Shaping a nanobody against a bacterial peptidase M15A domain

The target is a bacterial protein containing a peptidase M15A C-terminal domain. The site lies mostly in loops near the start of its chain, together with parts of neighbouring helices.

Target sequence: MERLNKINDIDIAPHFKLSEFACPCCKRVMLHPLLLKKLVEFRAIIKKPIYITSGYRCSEYNQKVGGIKSSYHLLGLAADIQVEGVSALDLLEYAEMINFAGIGFYEKKNFLHLDVRPTKLARWRG

The binder is a nanobody of 122 residues, starting from this sequence: QVQLQESGGGLVQAGGSLRLSCAASGNINSDAVMGWYRQAPGKEREFVASILFGDITKYADSVKGRFTISRDNAKNTVYLQMNSLKPEDTAVYYCAVVMLFTLVTLEDYVYWGQGTQVTVSS

The predicted pose of the binder on its target:
């Protein structure tokens, strides 16, 4: 595990490692370049570390956490994020500026779901 | 599959220069992260330089100001220009590629070349 973390801690973008987006169940990862591009833009505006609380999910893990069958986490198109010391409400304004295609606002748990779905824009409250 | 071929290594006197090349074959795109690592005898493989997503370069502290990484997307090739070489730079240099938008495992997601020897004599 330590050797894997050392090898898998390769930076893929400023302030992001591929391992941050992996499914905790299977340790697999898929990360769409458009999602990464927008997260890099988001990080540059916020100027604070972004904690990826959920990235890619395998089908088994998605079911375990109550995700819908068509969840974009299954395709590497979505990330749930938090920023220490910044409310999800404040982050929502930045996410709208960046124009993520999907934005889910989870006030109680204080995180945002962000995705780059190829469909109509989606906004919801969790 | 991606295959990587390094070239440009060799024997050089301290203070000299070398230019390494790594040509990638197979389906690789401009979003791939490409970089160089090195391994001296009896040591672990260590980071040297990379071109991250968005064409942002990163260097190990030990090579900053002496090495320059670049890439030519039309040729699927990454280069490492190594100037002011020191005996401590002696190692096998490995090219590395990480593909995005591919389902991989954290145990084995890096494509590695076979390596090219760089030897810096005093």
């Amino acid at each position: 595990m330590e050797r894997l973390n050392k090898i898998n801690d390769i930076d893929i973008a400023p302030h992001f490692k591929l391992s941050e987006f992996a499914c905790p169940c299977c340790k697999r990862v898929m990360l769409h370049p458009l999602l990464l591009k927008k997260l890099v833009e988001f990080r540059a505006i916020i100027k604070k570390p972004i904690y990826i609380t959920s990235g890619y999910r395998c089908s088994e893990y998605n079911q375990k956490v109550g995700g819908i069958k068509s969840s974009y986490h299954l395709l590497g198109l979505a990330a749930d994020i938090q920023v220490e010391g910044v409310s999800a409400l404040d982050l929502l304004e930045y996410a709208e500026m960046i124009n993520f295609a999907g934005i889910g606002f989870y006030e109680k748990k204080n995180f945002l779901h962000l995705d780059v779905r190829p469909t109509k824009l989606a906004r919801w409250r969790g | 599959q991606v295959q990587l071929q390094e070239s440009g290594g060799g024997l050089v006197q301290a203070g000299g220069s070398l230019r390494l090349s790594c040509a990638a074959s197979g389906n690789i795109n401009s979003d791939a992260v490409m970089g160089w690592y090195r391994q001296a005898p009896g040591k672990e493989r260590e980071f040297v330089a990379s071109i991250l997503f968005g064409d942002i370069t990163k260097y190990a502290d030990s090579v900053k100001g002496r090495f320059t990484i670049s890439r030519d997307n039309a040729k699927n090739t990454v280069y490492l220009q190594m100037n002011s070489l020191k005996p401590e730079d002696t190692a096998v240099y490995y090219c590395a590629v990480v593909m995005l938008f591919t389902l991989v495992t954290l145990e084995d997601y890096v494509y590695w070349g076979q390596g090219t020897q760089v030897t810096v004599s005093s």

Numbering runs sequentially along each chain, not by an antibody scheme. All structures and binding outcomes here are computed predictions, not measurements. Each trial makes replacements in the best binder so far, called the template, and is compared with it.

Does F to Y at position 53, in CDR2, leave the binder gripping the target more or less tightly than the template does? Neither; predicted binding is about equal. The phenylalanine rests against the target's P33, L36 and K37 and shares a backbone hydrogen bond with its I12. Tyrosine keeps P33 and K37, loses the other two, and hydrogen-bonds to the backbone of the target's L34. Gains and losses seem to cancel, and the template stays.

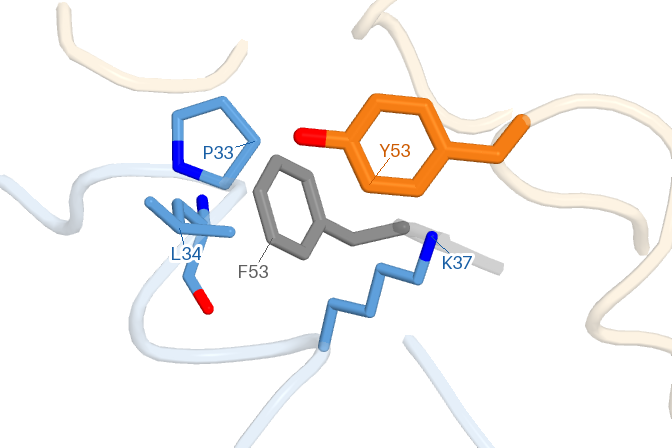
F to Y at position 53 near the target's P33, L34 and K37, with the old binder laid onto the new pose, the old side chain gray, the new one orange and target residues blue. Here and below, any dashes link polar atoms that lie close in one sampled model; the discussion ignores those that don't recur across predictions.

Can the variant with L to M at position 106, in CDR3, out-bind the template? No, it is predicted to tie. Both residues touch the target's S19 and A22 and make a backbone hydrogen bond with its K27. The longer methionine also reaches L18 and V29 there, to no evident benefit, so leucine remains.

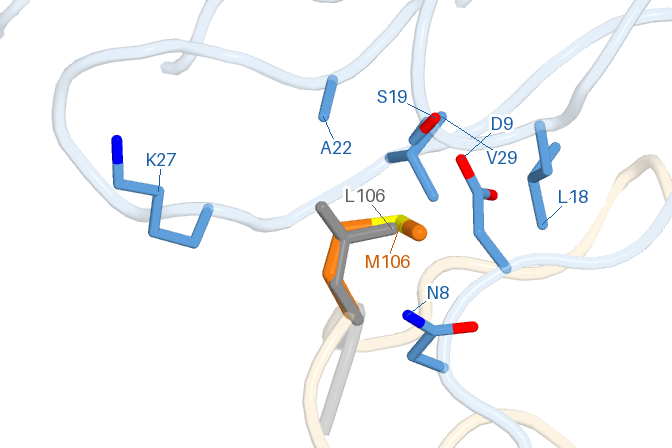
L to M at position 106, with target residues including L18, S19, A22, K27 and V29.

How does F to L at position 101, in CDR3, affect recognition of the target? It looks essentially the same in the prediction. Leucine gives up the target's M30 but still meets its H32 and P33, and the backbone hydrogen bond with its L31 survives. The aromatic ring appears dispensable, though the template keeps it.

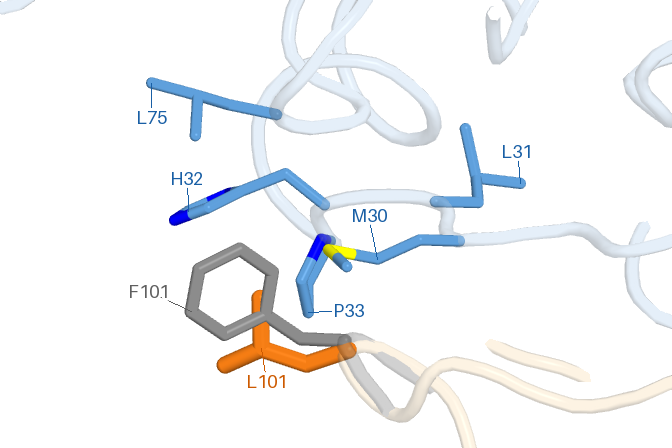
F to L at position 101, beside the target's M30, L31, H32 and P33.

Is V to M at position 104, in CDR3, an upgrade or a downgrade for binding? A predicted downgrade, so valine stays. Both make the same backbone hydrogen bond with the target's V29, so the contacts do not explain the loss. Valine, branched close to the backbone, favors an extended chain and may support this pairing better than flexible methionine.

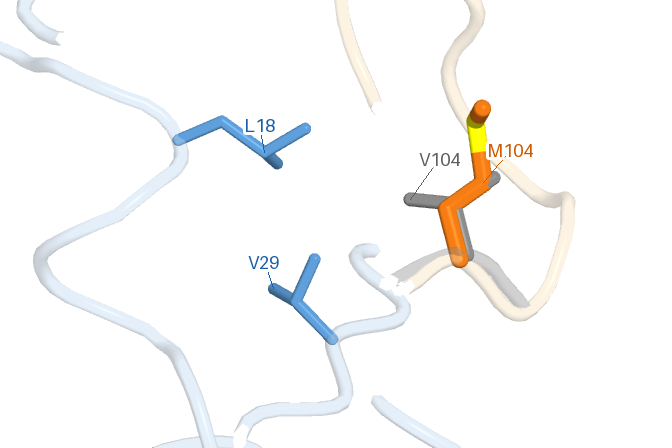
V to M at position 104, near the target's L18 and V29.

With T to V at position 102, in CDR3, does the binder become less sticky toward the target? No, it is predicted to become stickier, and this variant becomes the template. Either residue only grazes the target's V29 and M30, so contacts offer no explanation. Swapping a hydroxyl for a methyl preserves the shape and may suit the loop's nonpolar surroundings.

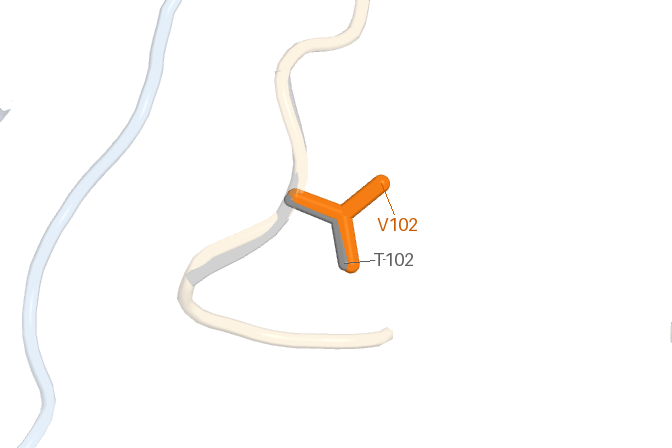
T to V at position 102, with no target residue near enough to be drawn.

Is L to D at position 106 likely to hurt the interaction? No, the modelled interaction stays about the same. Aspartate lies against the target's K27 but loses the backbone bond to it, along with the contacts to S19 and A22. The binder's Y109 may compensate: it picks up the target's S19 and trades a hydrogen bond to the I10 backbone for one to the K27 backbone. The template is unchanged.

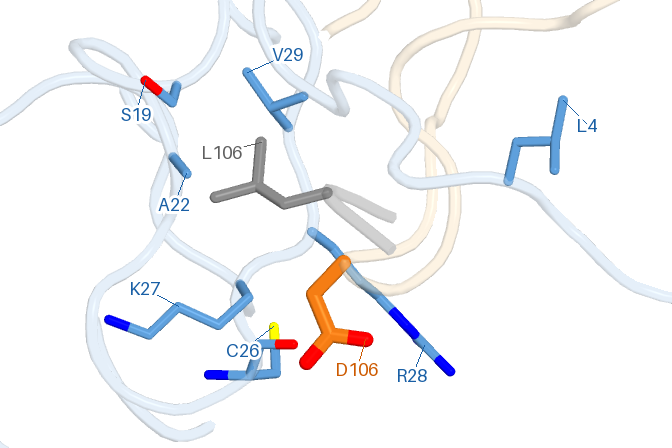
L to D at position 106, with target residues including S19, A22 and K27.

Does K to Y at position 58, in CDR2, strengthen or weaken the binder's hold on the target? The hold is predicted to strengthen, and the template takes on the replacement. Lysine forms a salt bridge with the target's D11, whereas tyrosine settles against its A13, P14 and V40. Two binder framework residues also engage: Y37 hydrogen-bonds to the D11 backbone, and F47 meets D11 and P14, while the binder's L52 leaves D11 and I12. Covering a nonpolar patch with a ring is plausibly worth more than a salt bridge, for which water competes.

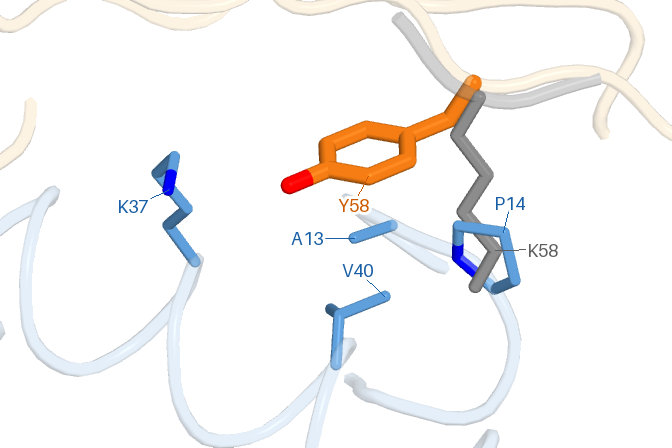
K to Y at position 58 near the target's A13, P14, K37 and V40, with the old binder laid onto the new pose.

Can F to G at position 101, together with Y to L at position 109, both in CDR3, beat the template? No, the pair is predicted to fall short and is dropped. Glycine keeps the backbone bond with the target's L31 but sheds contacts with its M30, H32 and L77. Leucine at 109 still touches the target's L18 but loses the tyrosine's packing and backbone-directed hydrogen bond at N8. Either replacement could be responsible.

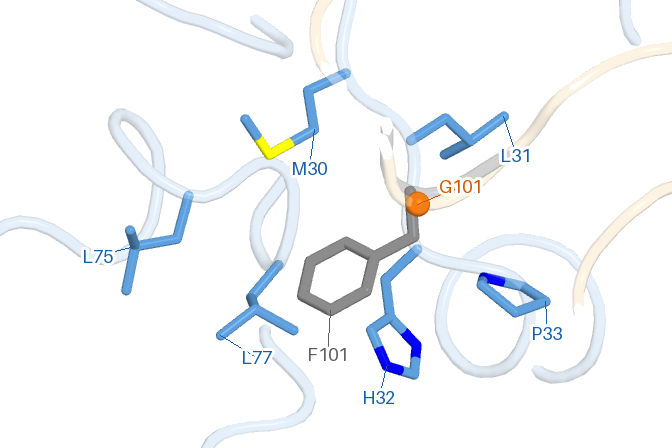
F to G at position 101, with target residues including M30, L31, H32 and L77.

What do V to L at position 33, in CDR1, and V to I at position 110, in CDR3, do to recognition? Predicted recognition hardly moves, and neither is adopted. Position 33 only brushes the target's I12 and L36 with either side chain. Isoleucine at 110 keeps the target's N8 but leaves its I10, which the binder's R45 now touches. These modest enlargements seem merely to redistribute contacts.

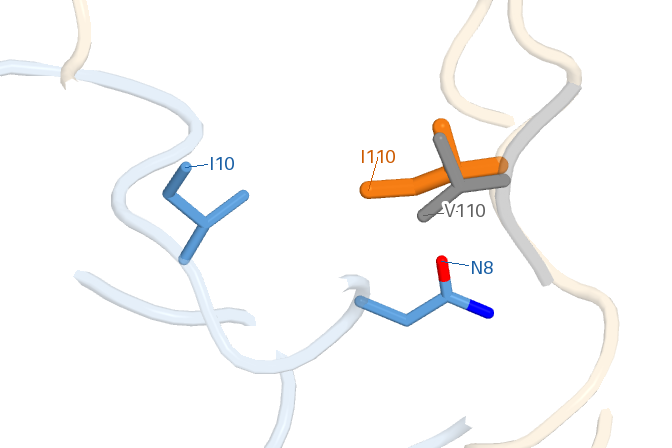
V to I at position 110, beside the target's N8 and I10.

For binding, is V to Y at position 102 a step up or down? Down, in the prediction, so valine is retained. Tyrosine, like valine, hardly meets the target's V29 and M30, leaving the cause unclear. Since valine outranks both threonine and tyrosine, the loop may prefer something small and nonpolar here.

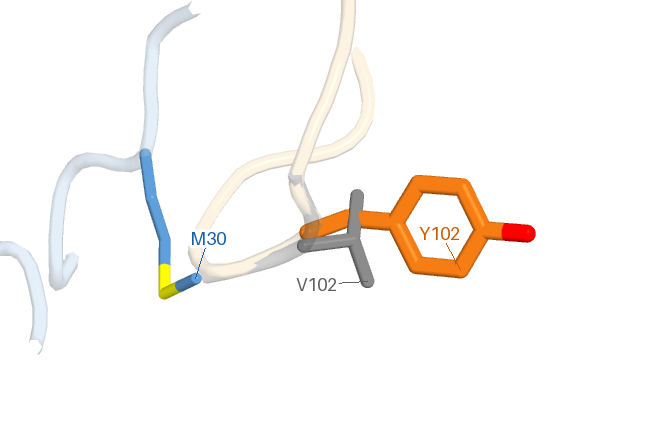
V to Y at position 102, near the target's M30.

Does V to L at position 33, on its own, make the binder less sticky? No, it is expected to be equally sticky. Leucine turns a glancing touch on the target's I12 into real packing, and the binder's L100 and F101 gain its L31, while the binder's L103 loses its V29. With no net gain, the template stands.

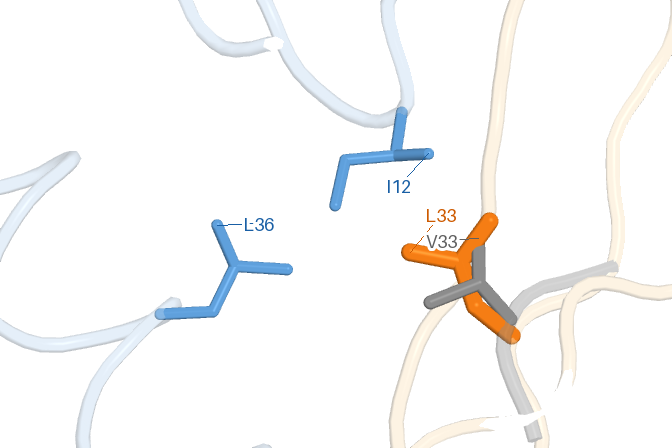
V to L at position 33, near the target's I12 and L36.

Is V to Y at position 98, in CDR3, likely to harm the interaction? No, the computed interaction is much the same, and valine stays. Both side chains lie against the target's I12. The binder's L100 gains a backbone bond with the target's L31, but its S50 loses one to the I12 backbone, so the ring seems accommodated without profit.

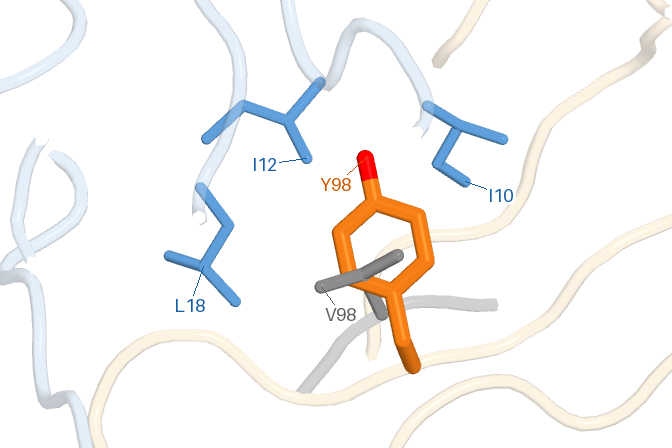
V to Y at position 98, with the target's I10, I12 and L18.

With V to L at position 33 and F to G at position 101 together, does the binder hold the target more firmly or more loosely than the template does? More firmly, as modelled, and both replacements enter the template. Leucine only skims the target's I12 and L36. Glycine again loses the target's M30, H32 and L77 while keeping the L31 backbone bond, and the binder's L100 and V104 now pack against L31 and V29 respectively. Removing the ring may let the loop sit closer. However, leucine alone ties and glycine is untested alone, so the credit belongs to the pair. The result also suggests that losing Y109 contributed to the earlier setback with glycine.

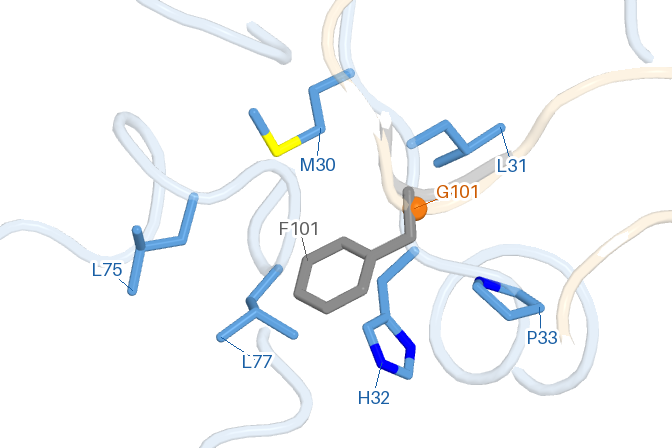
F to G at position 101, shown with target residues including M30, L31, H32 and P33.

Can L to D at position 52, in CDR2, combined with V to Y at position 104 out-bind the template? No, it is predicted to fall far short and is discarded. Leucine 52 rests on the target's P33, while aspartate finds no lasting partner. Tyrosine 104 keeps the backbone bond with the target's V29 but loses valine's packing there. The binder's F47 and S50 also lose the target's P14 and I12 respectively. A charge on a nonpolar surface and extra bulk at 104 could both be costly, but their effects cannot be separated.

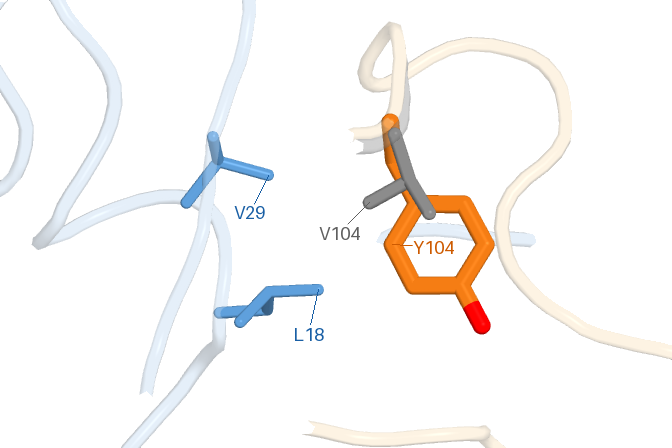
V to Y at position 104, near the target's L18 and V29.

How does Y to N at position 59, in CDR2, affect recognition? The prediction is essentially unchanged, and tyrosine stays. Both residues make only marginal contact with the target's P14, so this position probably contributes little.

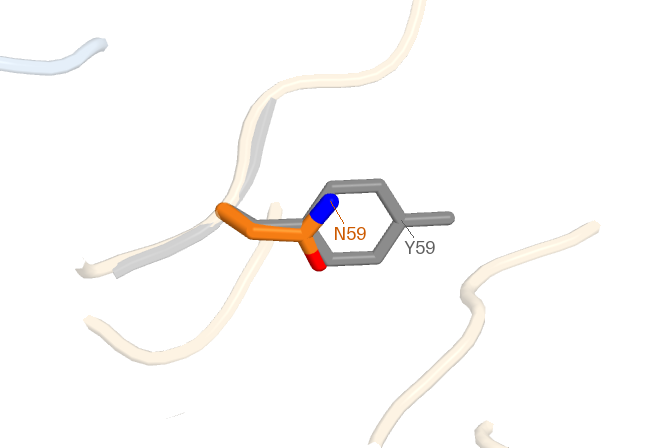
Y to N at position 59, with no target residue close enough to be drawn.

The best design overall carries V to L at position 33, K to Y at position 58, F to G at position 101 and T to V at position 102. It is predicted to bind far better than the starting nanobody, with a confidently modelled interface.

Final sequence: QVQLQESGGGLVQAGGSLRLSCAASGNINSDALMGWYRQAPGKEREFVASILFGDITYYADSVKGRFTISRDNAKNTVYLQMNSLKPEDTAVYYCAVVMLGVLVTLEDYVYWGQGTQVTVSS

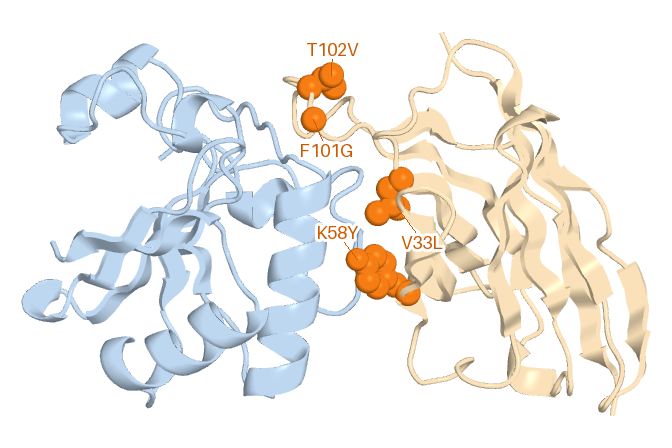
The final complex, with the target pale blue, the binder pale orange and side chains that differ from the start as orange spheres.

What does this target want from a binder? The predictions favor nonpolar coverage anchored by backbone hydrogen bonds. In CDR2, they favor tyrosine at 58 over the target's A13, P14 and V40, with leucine at 52 and an aromatic residue at 53 on its P33. The binder's Y37, F47 and S50 hold the target's I10 to P14 stretch. In CDR3, positions 101 and 104 pair with the backbone of the target's L31 and V29, L103 covers its R28 to M30, and Y109 engages its N8 and L18. The favored choices are small valines at 102 and 104, and glycine at 101 alongside leucine at 33. Positions 59, 98, 106 and 110 appear tolerant of the replacements tried.

The predictions argue against tyrosine at 102 and methionine at 104. Aspartate at 52, tyrosine at 104 and leucine at 109 also deserve caution, although each appears only in a losing pair.